# Antibody substitutions against a carrier domain-containing protein

The target is a carrier domain-containing protein from *Polynucleobacter*.

Target sequence: MSNTLSTLIELVSQKFDKKIDELGPNTTLESLGVDSLGKIELIFDLEDHFKVRIPNEDAKVDTLAEVAALLDTAKPIN

Starting antibody Fv, with VH and VL each numbered sequentially: VH: QVQLVQSGAEVKKPGSSVKVSCKASGYTFNSGGMSWVRQAPGQGLEYLGIIARFLGSTNYNEKFKGRVTITADKSTSTAYMELSSLRSEDTAVYYCARRVGDDEDPNQKYFVWGQGTMVTVSS VL: DVVMTQSPLSLPVTLGQPASISCRSSQSLLNSNGNTFLYWFQQRPGQSPRRLIYKVSNRDSGVPDRFSGSGSGTDFTLKISRVEAEDVGVYYCMQNSYRTWTFGQGTKLEIK

Here is the predicted structure of the unmutated complex.
Amino acid sequence: MSNTLSTLIELVSQKFDKKIDELGPNTTLESLGVDSLGKIELIFDLEDHFKVRIPNEDAKVDTLAEVAALLDTAKPIN
Amino acid sequence: QVQLVQSGAEVKKPGSSVKVSCKASGYTFNSGGMSWVRQAPGQGLEYLGIIARFLGSTNYNEKFKGRVTITADKSTSTAYMELSSLRSEDTAVYYCARRVGDDEDPNQKYFVWGQGTMVTVSS
Amino acid sequence: DVVMTQSPLSLPVTLGQPASISCRSSQSLLNSNGNTFLYWFQQRPGQSPRRLIYKVSNRDSGVPDRFSGSGSGTDFTLKISRVEAEDVGVYYCMQNSYRTWTFGQGTKLEIK
Repeated sequence: MSNTLSTLIELVSQKFDKKIDELGPNTTLESLGVDSLGKIELIFDLEDHFKVRIPNEDAKVDTLAEVAALLDTAKPIN
Repeated sequence: QVQLVQSGAEVKKPGSSVKVSCKASGYTFNSGGMSWVRQAPGQGLEYLGIIARFLGSTNYNEKFKGRVTITADKSTSTAYMELSSLRSEDTAVYYCARRVGDDEDPNQKYFVWGQGTMVTVSS
Repeated sequence: DVVMTQSPLSLPVTLGQPASISCRSSQSLLNSNGNTFLYWFQQRPGQSPRRLIYKVSNRDSGVPDRFSGSGSGTDFTLKISRVEAEDVGVYYCMQNSYRTWTFGQGTKLEIK
């Protein structure tokens, strides 16, 4: 059980109006209607929510599990 | 096509606040994300901050920490920038701007600026 | 924080002649995925800025082919192969991260 992935799924459920059981590690950002610019903006929003800084905002991520992994490697901020 | 239309010019006294609006229109606008930039007379462009479109996270230029607030109203497709404790050196044209579109799309033509809002701070 | 430094700050040019504007960043703009978010903007007198070049060397739609961008790492150049009267204005380089934007000081291009 990934704490980051579980938290991310809850945020996505609330923000994108999706049931939690419709979401999983392999849910793609494309299936949520998030284009490439949207990925960058979403990562910025998640950095703020999780209080982390990701060194590479243009990282290629496709699934919620990949986003959670990116967040887990990020450095804490203040 | 995306257009950003800003509120009209304002004249303010030192110590007061100003709130500039930026209404987005066009096919692709369904979020409230927006950046703000200002330009003092005869000077260069200066970044103020950003509000992101999904969760409304903000990041501000540290020069303006505590004085700038950026908000958005998705229902009206309008972003707002409020600058408090105004000084004469805050006299500037204030622009909203956004990057719209896909960074991997060779048509990065969706970098859009508003028309600017002149804010004059005078005693 | 990244500092962007342009030179020259004032650039008088004879019509039909080339112009070159340099932009230097205080740290490399090359991201780990090989992207460099370096943009050039043109601001004509009395107008909002307009993007000319994105990601170092890509022209926006509708930008004349006499404009070109080049460079890498910390050193970038905007070139105008033949200056026209409509090119008068101020040119800015900008680095773009989603958390912040940093502009150069601007280069004022004037016709002699």

All structures and binding effects described here are computed, not measured.

## Design 1

VH Ser57 to Arg in CDR-H2 accompanies VH Val100 to Ser and Glu104 to Arg in CDR-H3. Ser57 hydrogen-bonds to target Asp45 and Asp48 and lies against Phe44; the other two only graze the target.

The combination is predicted to impair binding and is dropped. No reliable pose emerges, but arginine may be too long to replace serine's close hydrogen bonds, despite its complementary charge.

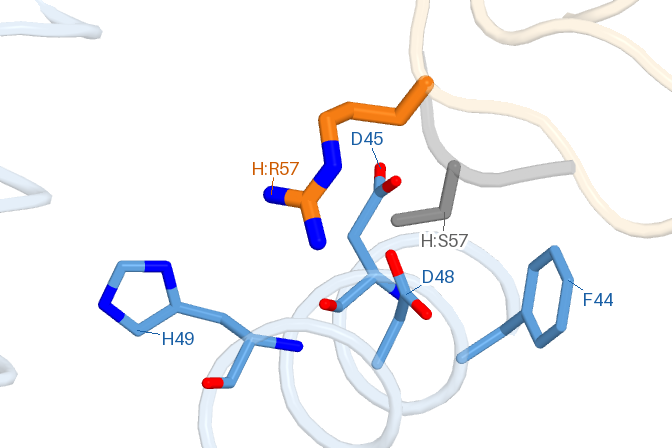
VH Ser57 (gray) to Arg (orange), with target Phe44, Asp45, Asp48 and His49 (blue). These views use one predicted model apiece and draw its polar contacts as dashes; the text counts only contacts that most of the models share.

## Design 2

The substitutions are VH Arg53 to Phe (CDR-H2), VH Gly101 to Leu (CDR-H3) and VL Asn35 to Arg (CDR-L1). The arginine forms salt bridges with target Asp35 and Glu41, the glycine grazes Leu37, and the asparagine hydrogen-bonds to Asp58.

Computed binding goes down sharply, so the starting design stays. The pose is uncertain; losing the salt bridges is one plausible cause.

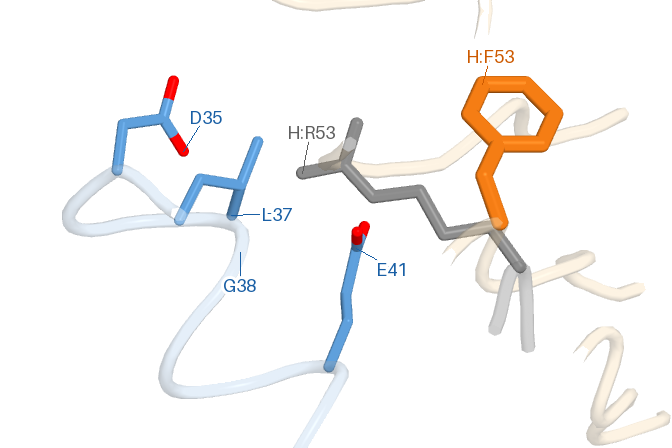
VH Arg53 to Phe, near target Asp35 and Glu41.

## Design 3

VH Gly56 to Ala (CDR-H2) joins VL Ser32 to Thr (CDR-L1) and Ser97 to Asn (CDR-L3). The glycine backbone hydrogen-bonds to target Asp45, Ser32 skims target Asn56, and Ser97 lacks a stable contact.

Predicted binding is essentially unchanged, and none is kept. Alanine preserves the backbone bond, while threonine rests against target Asn56 without evident benefit.

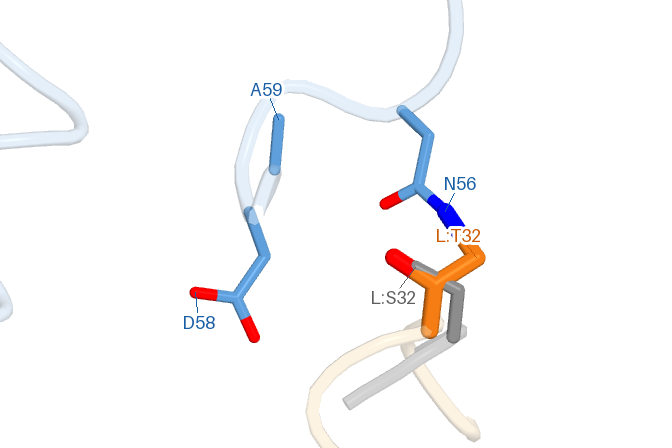
VL Ser32 to Thr, near target Asn56 and Asp58.

## Design 4

VH Pro106 to Leu replaces a CDR-H3 residue with no lasting target contact.

The substitution is computed to be neutral and is not retained. Leucine just reaches target Ile40, probably burying too little surface to matter.

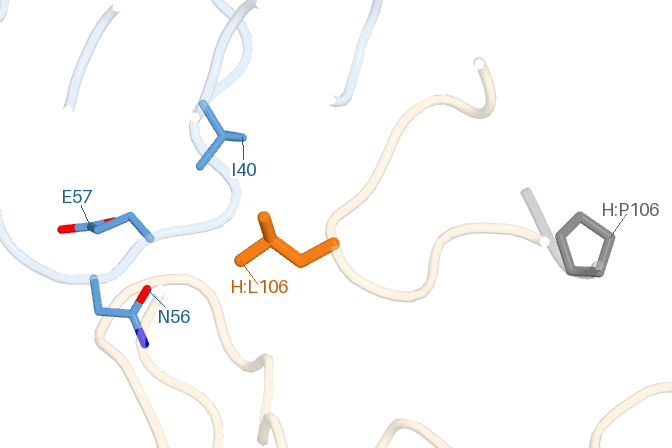
VH Pro106 to Leu, with target Ile40, Asn56 and Glu57.

## Design 5

VH Ala52 to Arg lengthens a CDR-H2 side chain that rests against target Phe44.

This is predicted to improve binding and becomes the best design so far. Arginine lies along target Phe44 and Asp45 and forms a salt bridge with Asp48. Its aliphatic stem and charged tip seem to suit an aromatic ring bordered by acids. Nearby, VH Leu55 gains contact with target Leu46, while VH Ser57 and Asn59 leave target Phe44 and the serine loses its bond to Asp48.

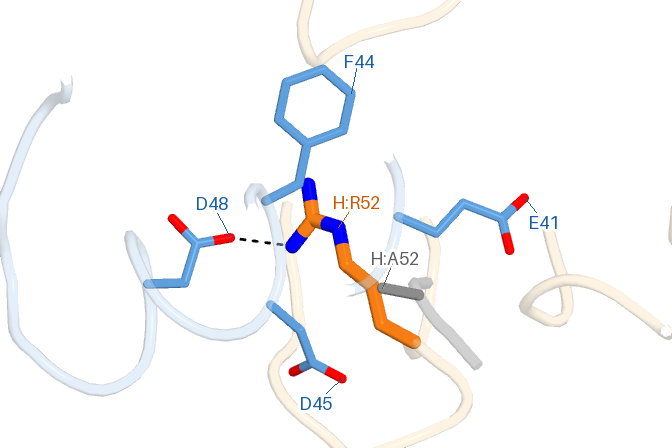
VH Ala52 to Arg, beside target Phe44, Asp45 and Asp48.

## Design 6

VH Phe29 to Pro (CDR-H1) and Arg52 to Ser come with VL Arg99 to Tyr (CDR-L3). Phe29 has no stable contact. Both arginines touch target Phe44, the VH one pairing with Asp48 and the VL one with Glu47.

The design is inferior by the score and is set aside. In a shifted pose, serine and tyrosine meet target Asp48, tyrosine also touches Lys51, and proline grazes Glu41. Tyrosine's hydrogen bond to Asp48 may be poor compensation for the lost salt bridges.

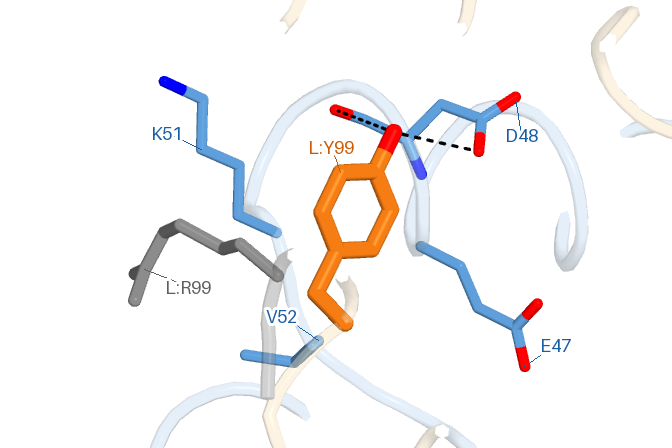
VL Arg99 to Tyr, near target Glu47, Asp48 and Lys51.

## Design 7

VH receives Arg52 to Gly, Ser57 to Thr and, in CDR-H3, Arg99 to Leu. Arg52 pairs with target Asp48 and Ser57 bonds to target Asp45. VH Arg99 forms salt bridges with target Asp35 and Glu41 and touches Leu37.

The set is computed to be strongly unfavorable and is discarded. It gives no dependable pose, possibly because both acidic patches lose a cationic partner at once.

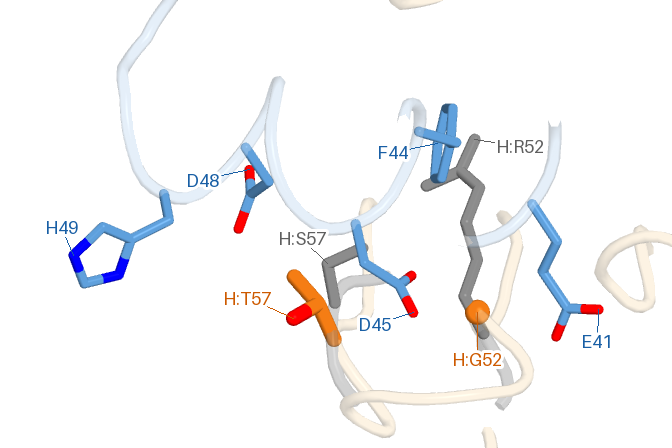
VH Ser57 to Thr and Arg52 to Gly, near target Phe44, Asp45 and Asp48.

## Design 8

VH Phe54 to Ser and Ser57 to Gly, both in CDR-H2, accompany VL Arg99 to Leu. The phenylalanine nestles among target Phe16, Val34, Gly38 and Leu42; the serine bonds to Asp45 and the arginine to Glu47.

Computed binding falls far below the best design so far, and the binder cannot be placed reliably. Removing aromatic packing and polar anchors together probably explains this, though their shares cannot be separated.

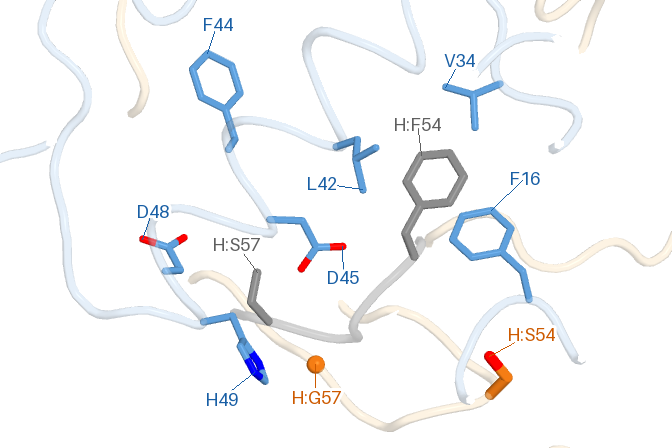
VH Phe54 to Ser and Ser57 to Gly, with target Phe16, Val34, Leu42 and Asp45.

## Design 9

VH takes Gly32 to Asn in CDR-H1, with Arg52 to Tyr and Asn59 to Asp in CDR-H2. The glycine skims target Glu41, and Asn59 skims target Asp48, the arginine's partner.

The changes are predicted to impair binding and are not kept. Tyrosine retains the packing against target Phe44 and Asp45 without the salt bridge, and the new aspartate sits close to Asp48. Repulsion has probably replaced attraction there.

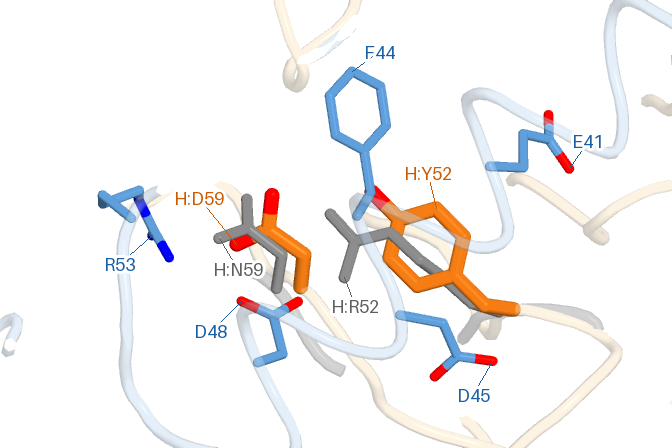
VH Arg52 to Tyr and Asn59 to Asp, beside target Phe44, Asp45 and Asp48.

## Design 10

This design combines VH Phe29 to Ser, Arg52 to Gly and Asp103 to Lys (CDR-H3). Of the old residues, only the arginine consistently engages the target, at Phe44, Asp45 and Asp48.

It is about equal by the score, so Design 5 stands. Glycine hardly reaches the target, but the pose shifts: the backbones of VH Gly33 and Leu55 bond to target Glu41 and Lys15, and VL Asn31 bonds to target Glu57. These hydrogen bonds may offset the missing salt bridge.

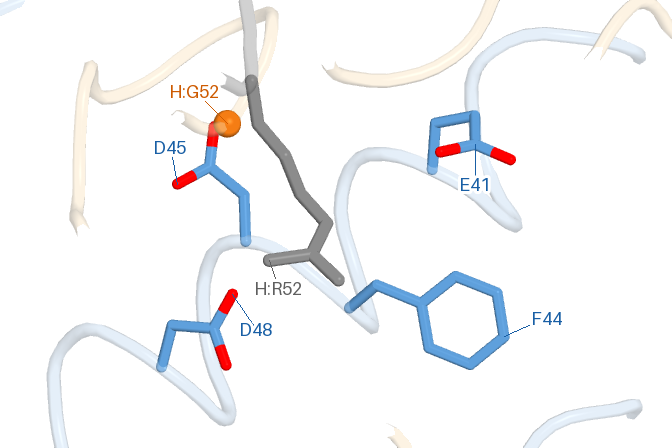
VH Arg52 to Gly, with target Glu41, Phe44, Asp45 and Asp48.

## Design 11

VH Leu55 to Asp (CDR-H2) joins VL Phe37 to Ile (CDR-L1) and Arg99 to Gln. The leucine contacts target Lys15, Asp45, Leu46 and His49, the phenylalanine covers Leu37 and Ile40, and the arginine pairs with Glu47.

Far inferior by the score, the design is dropped. Its pose is unresolved, but a carboxylate beside target Asp45 could add repulsion to the loss of packing and charge pairing.

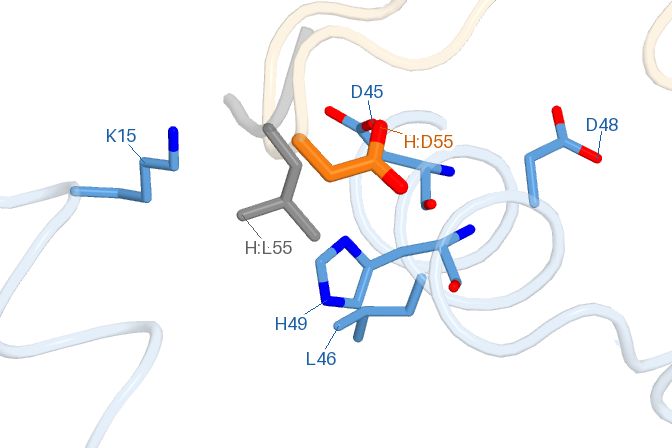
VH Leu55 to Asp, among target Lys15, Asp45, Leu46 and His49.

## Design 12

The VH substitutions are Gly32 to Tyr, Phe54 to Arg and Arg99 to Ile. The glycine grazes target Glu41, the phenylalanine covers the patch around Phe16, and the old arginine bridges Asp35 and Glu41.

Computed binding goes down steeply, and nothing is retained. Neither tyrosine nor isoleucine holds a contact. VH Arg54 touches target Phe16 and bonds to the Gly33 backbone but loses Val34, Gly38 and Leu42. Poorer nonpolar packing and missing salt bridges may both contribute.

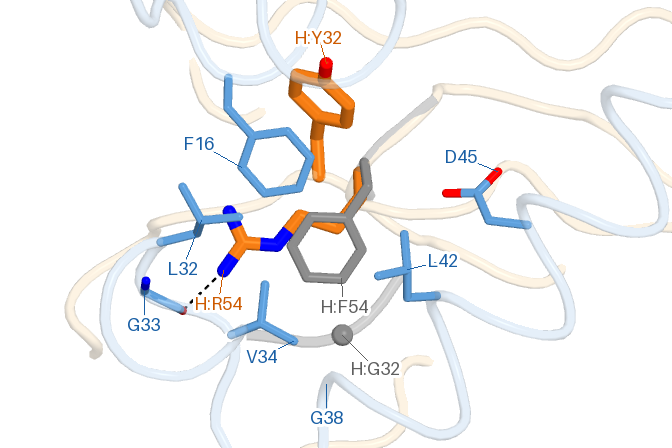
VH Phe54 to Arg and Gly32 to Tyr, with target Phe16, Gly33, Val34 and Leu42.

## Design 13

VH Gly56 to Asn and Pro106 to Leu accompany VL Tyr98 to Trp in CDR-L3. In the best design so far, the glycine skims target Asp45 and the others lack stable contacts.

The design is superior by the score, and all three substitutions carry forward. Tryptophan spreads across target Leu37, Ile40, Glu41 and Phe44, whereas the new VH residues make only glancing contact. VL Arg99 gains a salt bridge with target Glu57, and VL Asn33 meets target Asp58. The broad indole on a largely nonpolar helix face is the likeliest contributor, although it is not tested alone.

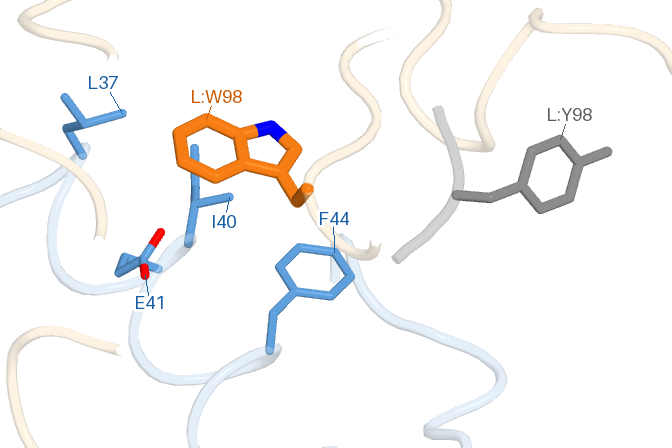
VL Tyr98 to Trp, beside target Leu37, Ile40, Glu41 and Phe44.

## Design 14

VH Arg52 to Asn and Asn56 to Arg come with VL Trp98 to Met. These replace, respectively, the salt-bridge partner of target Asp48, a light contact with Asp45, and the ring covering the helix face.

The combination is computed to be unfavorable and is set aside. VH Asn52 hydrogen-bonds to target Asp48, VH Arg56 remains peripheral, and methionine merely brushes target Arg53. Lost ring packing and weaker charge pairing are likely causes.

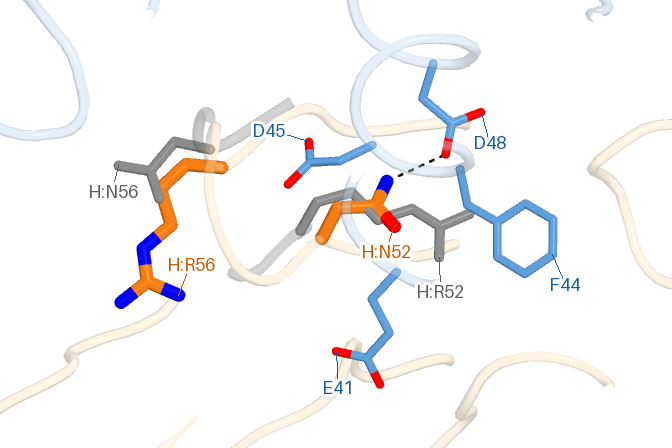
VH Arg52 to Asn and Asn56 to Arg, near target Phe44, Asp45 and Asp48.

## Design 15

VH receives Asn30 to Tyr (CDR-H1), Leu55 to Asn and Asp102 to Leu (CDR-H3). Asn30 and Asp102 only graze the target, while Leu55 sits against target Leu11, Lys15, Asp45, Leu46 and His49.

The set is predicted to impair binding severely and is discarded. No trustworthy pose results. As in Design 11, a polar replacement for VH Leu55 is the main suspect, but it is not isolated.

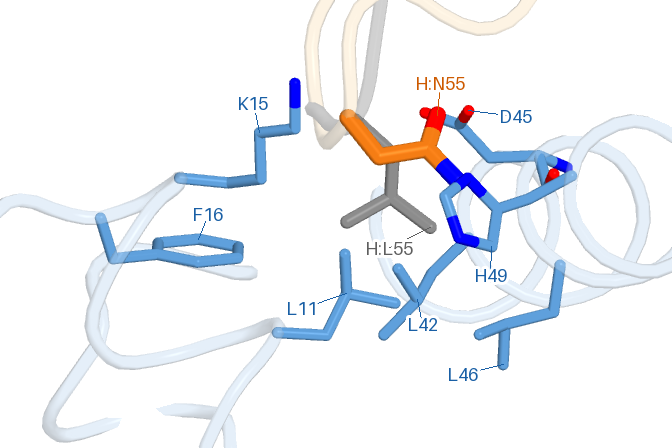
VH Leu55 to Asn, among target Leu11, Lys15, Leu46 and His49.

## What the predictions favor

Design 13 is the best overall, carrying VH Ala52 to Arg, Gly56 to Asn and Pro106 to Leu, plus VL Tyr98 to Trp. It is far superior to the start by the score, and its interface is modelled with moderate confidence.

Final sequence: VH: QVQLVQSGAEVKKPGSSVKVSCKASGYTFNSGGMSWVRQAPGQGLEYLGIIRRFLNSTNYNEKFKGRVTITADKSTSTAYMELSSLRSEDTAVYYCARRVGDDEDLNQKYFVWGQGTMVTVSS VL: DVVMTQSPLSLPVTLGQPASISCRSSQSLLNSNGNTFLYWFQQRPGQSPRRLIYKVSNRDSGVPDRFSGSGSGTDFTLKISRVEAEDVGVYYCMQNSWRTWTFGQGTKLEIK

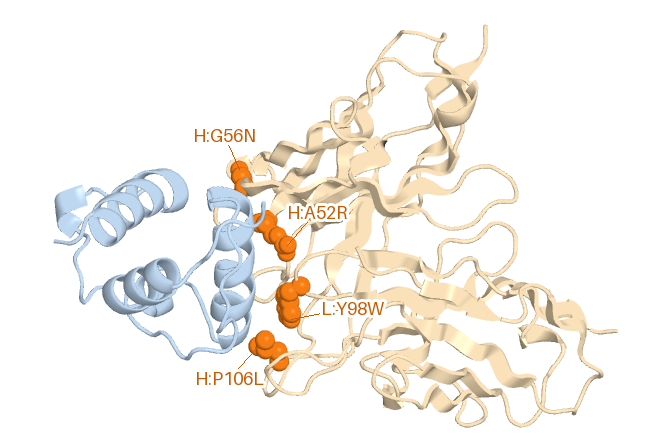
The final complex, with the target pale blue, the binder pale orange and side chains that differ from the start as orange spheres.

The predictions favor large nonpolar side chains at three sites: VH Phe54 against target Phe16 and Leu42, VH Leu55 against target Leu11 and Leu46, and VL Trp98 across target Leu37, Ile40 and Phe44.

The surrounding acids favor cations and hydrogen-bond donors. VH Arg52 pairs with target Asp48, and VL Arg99 with target Glu47 and Glu57. Small, polar VH Ser57 and the CDR-H2 backbone hold target Asp45, while VH Asn59 bonds to target Asp48.

Although most evidence comes from combined substitutions, the predictions argue against polar residues at VH 54 or 55, an acid at VH 59, and replacing VH Ser57. They also disfavor removing VH Arg53 or either chain's Arg99. Loss of VH Arg52 is tolerated only in one shifted pose with new hydrogen bonds elsewhere.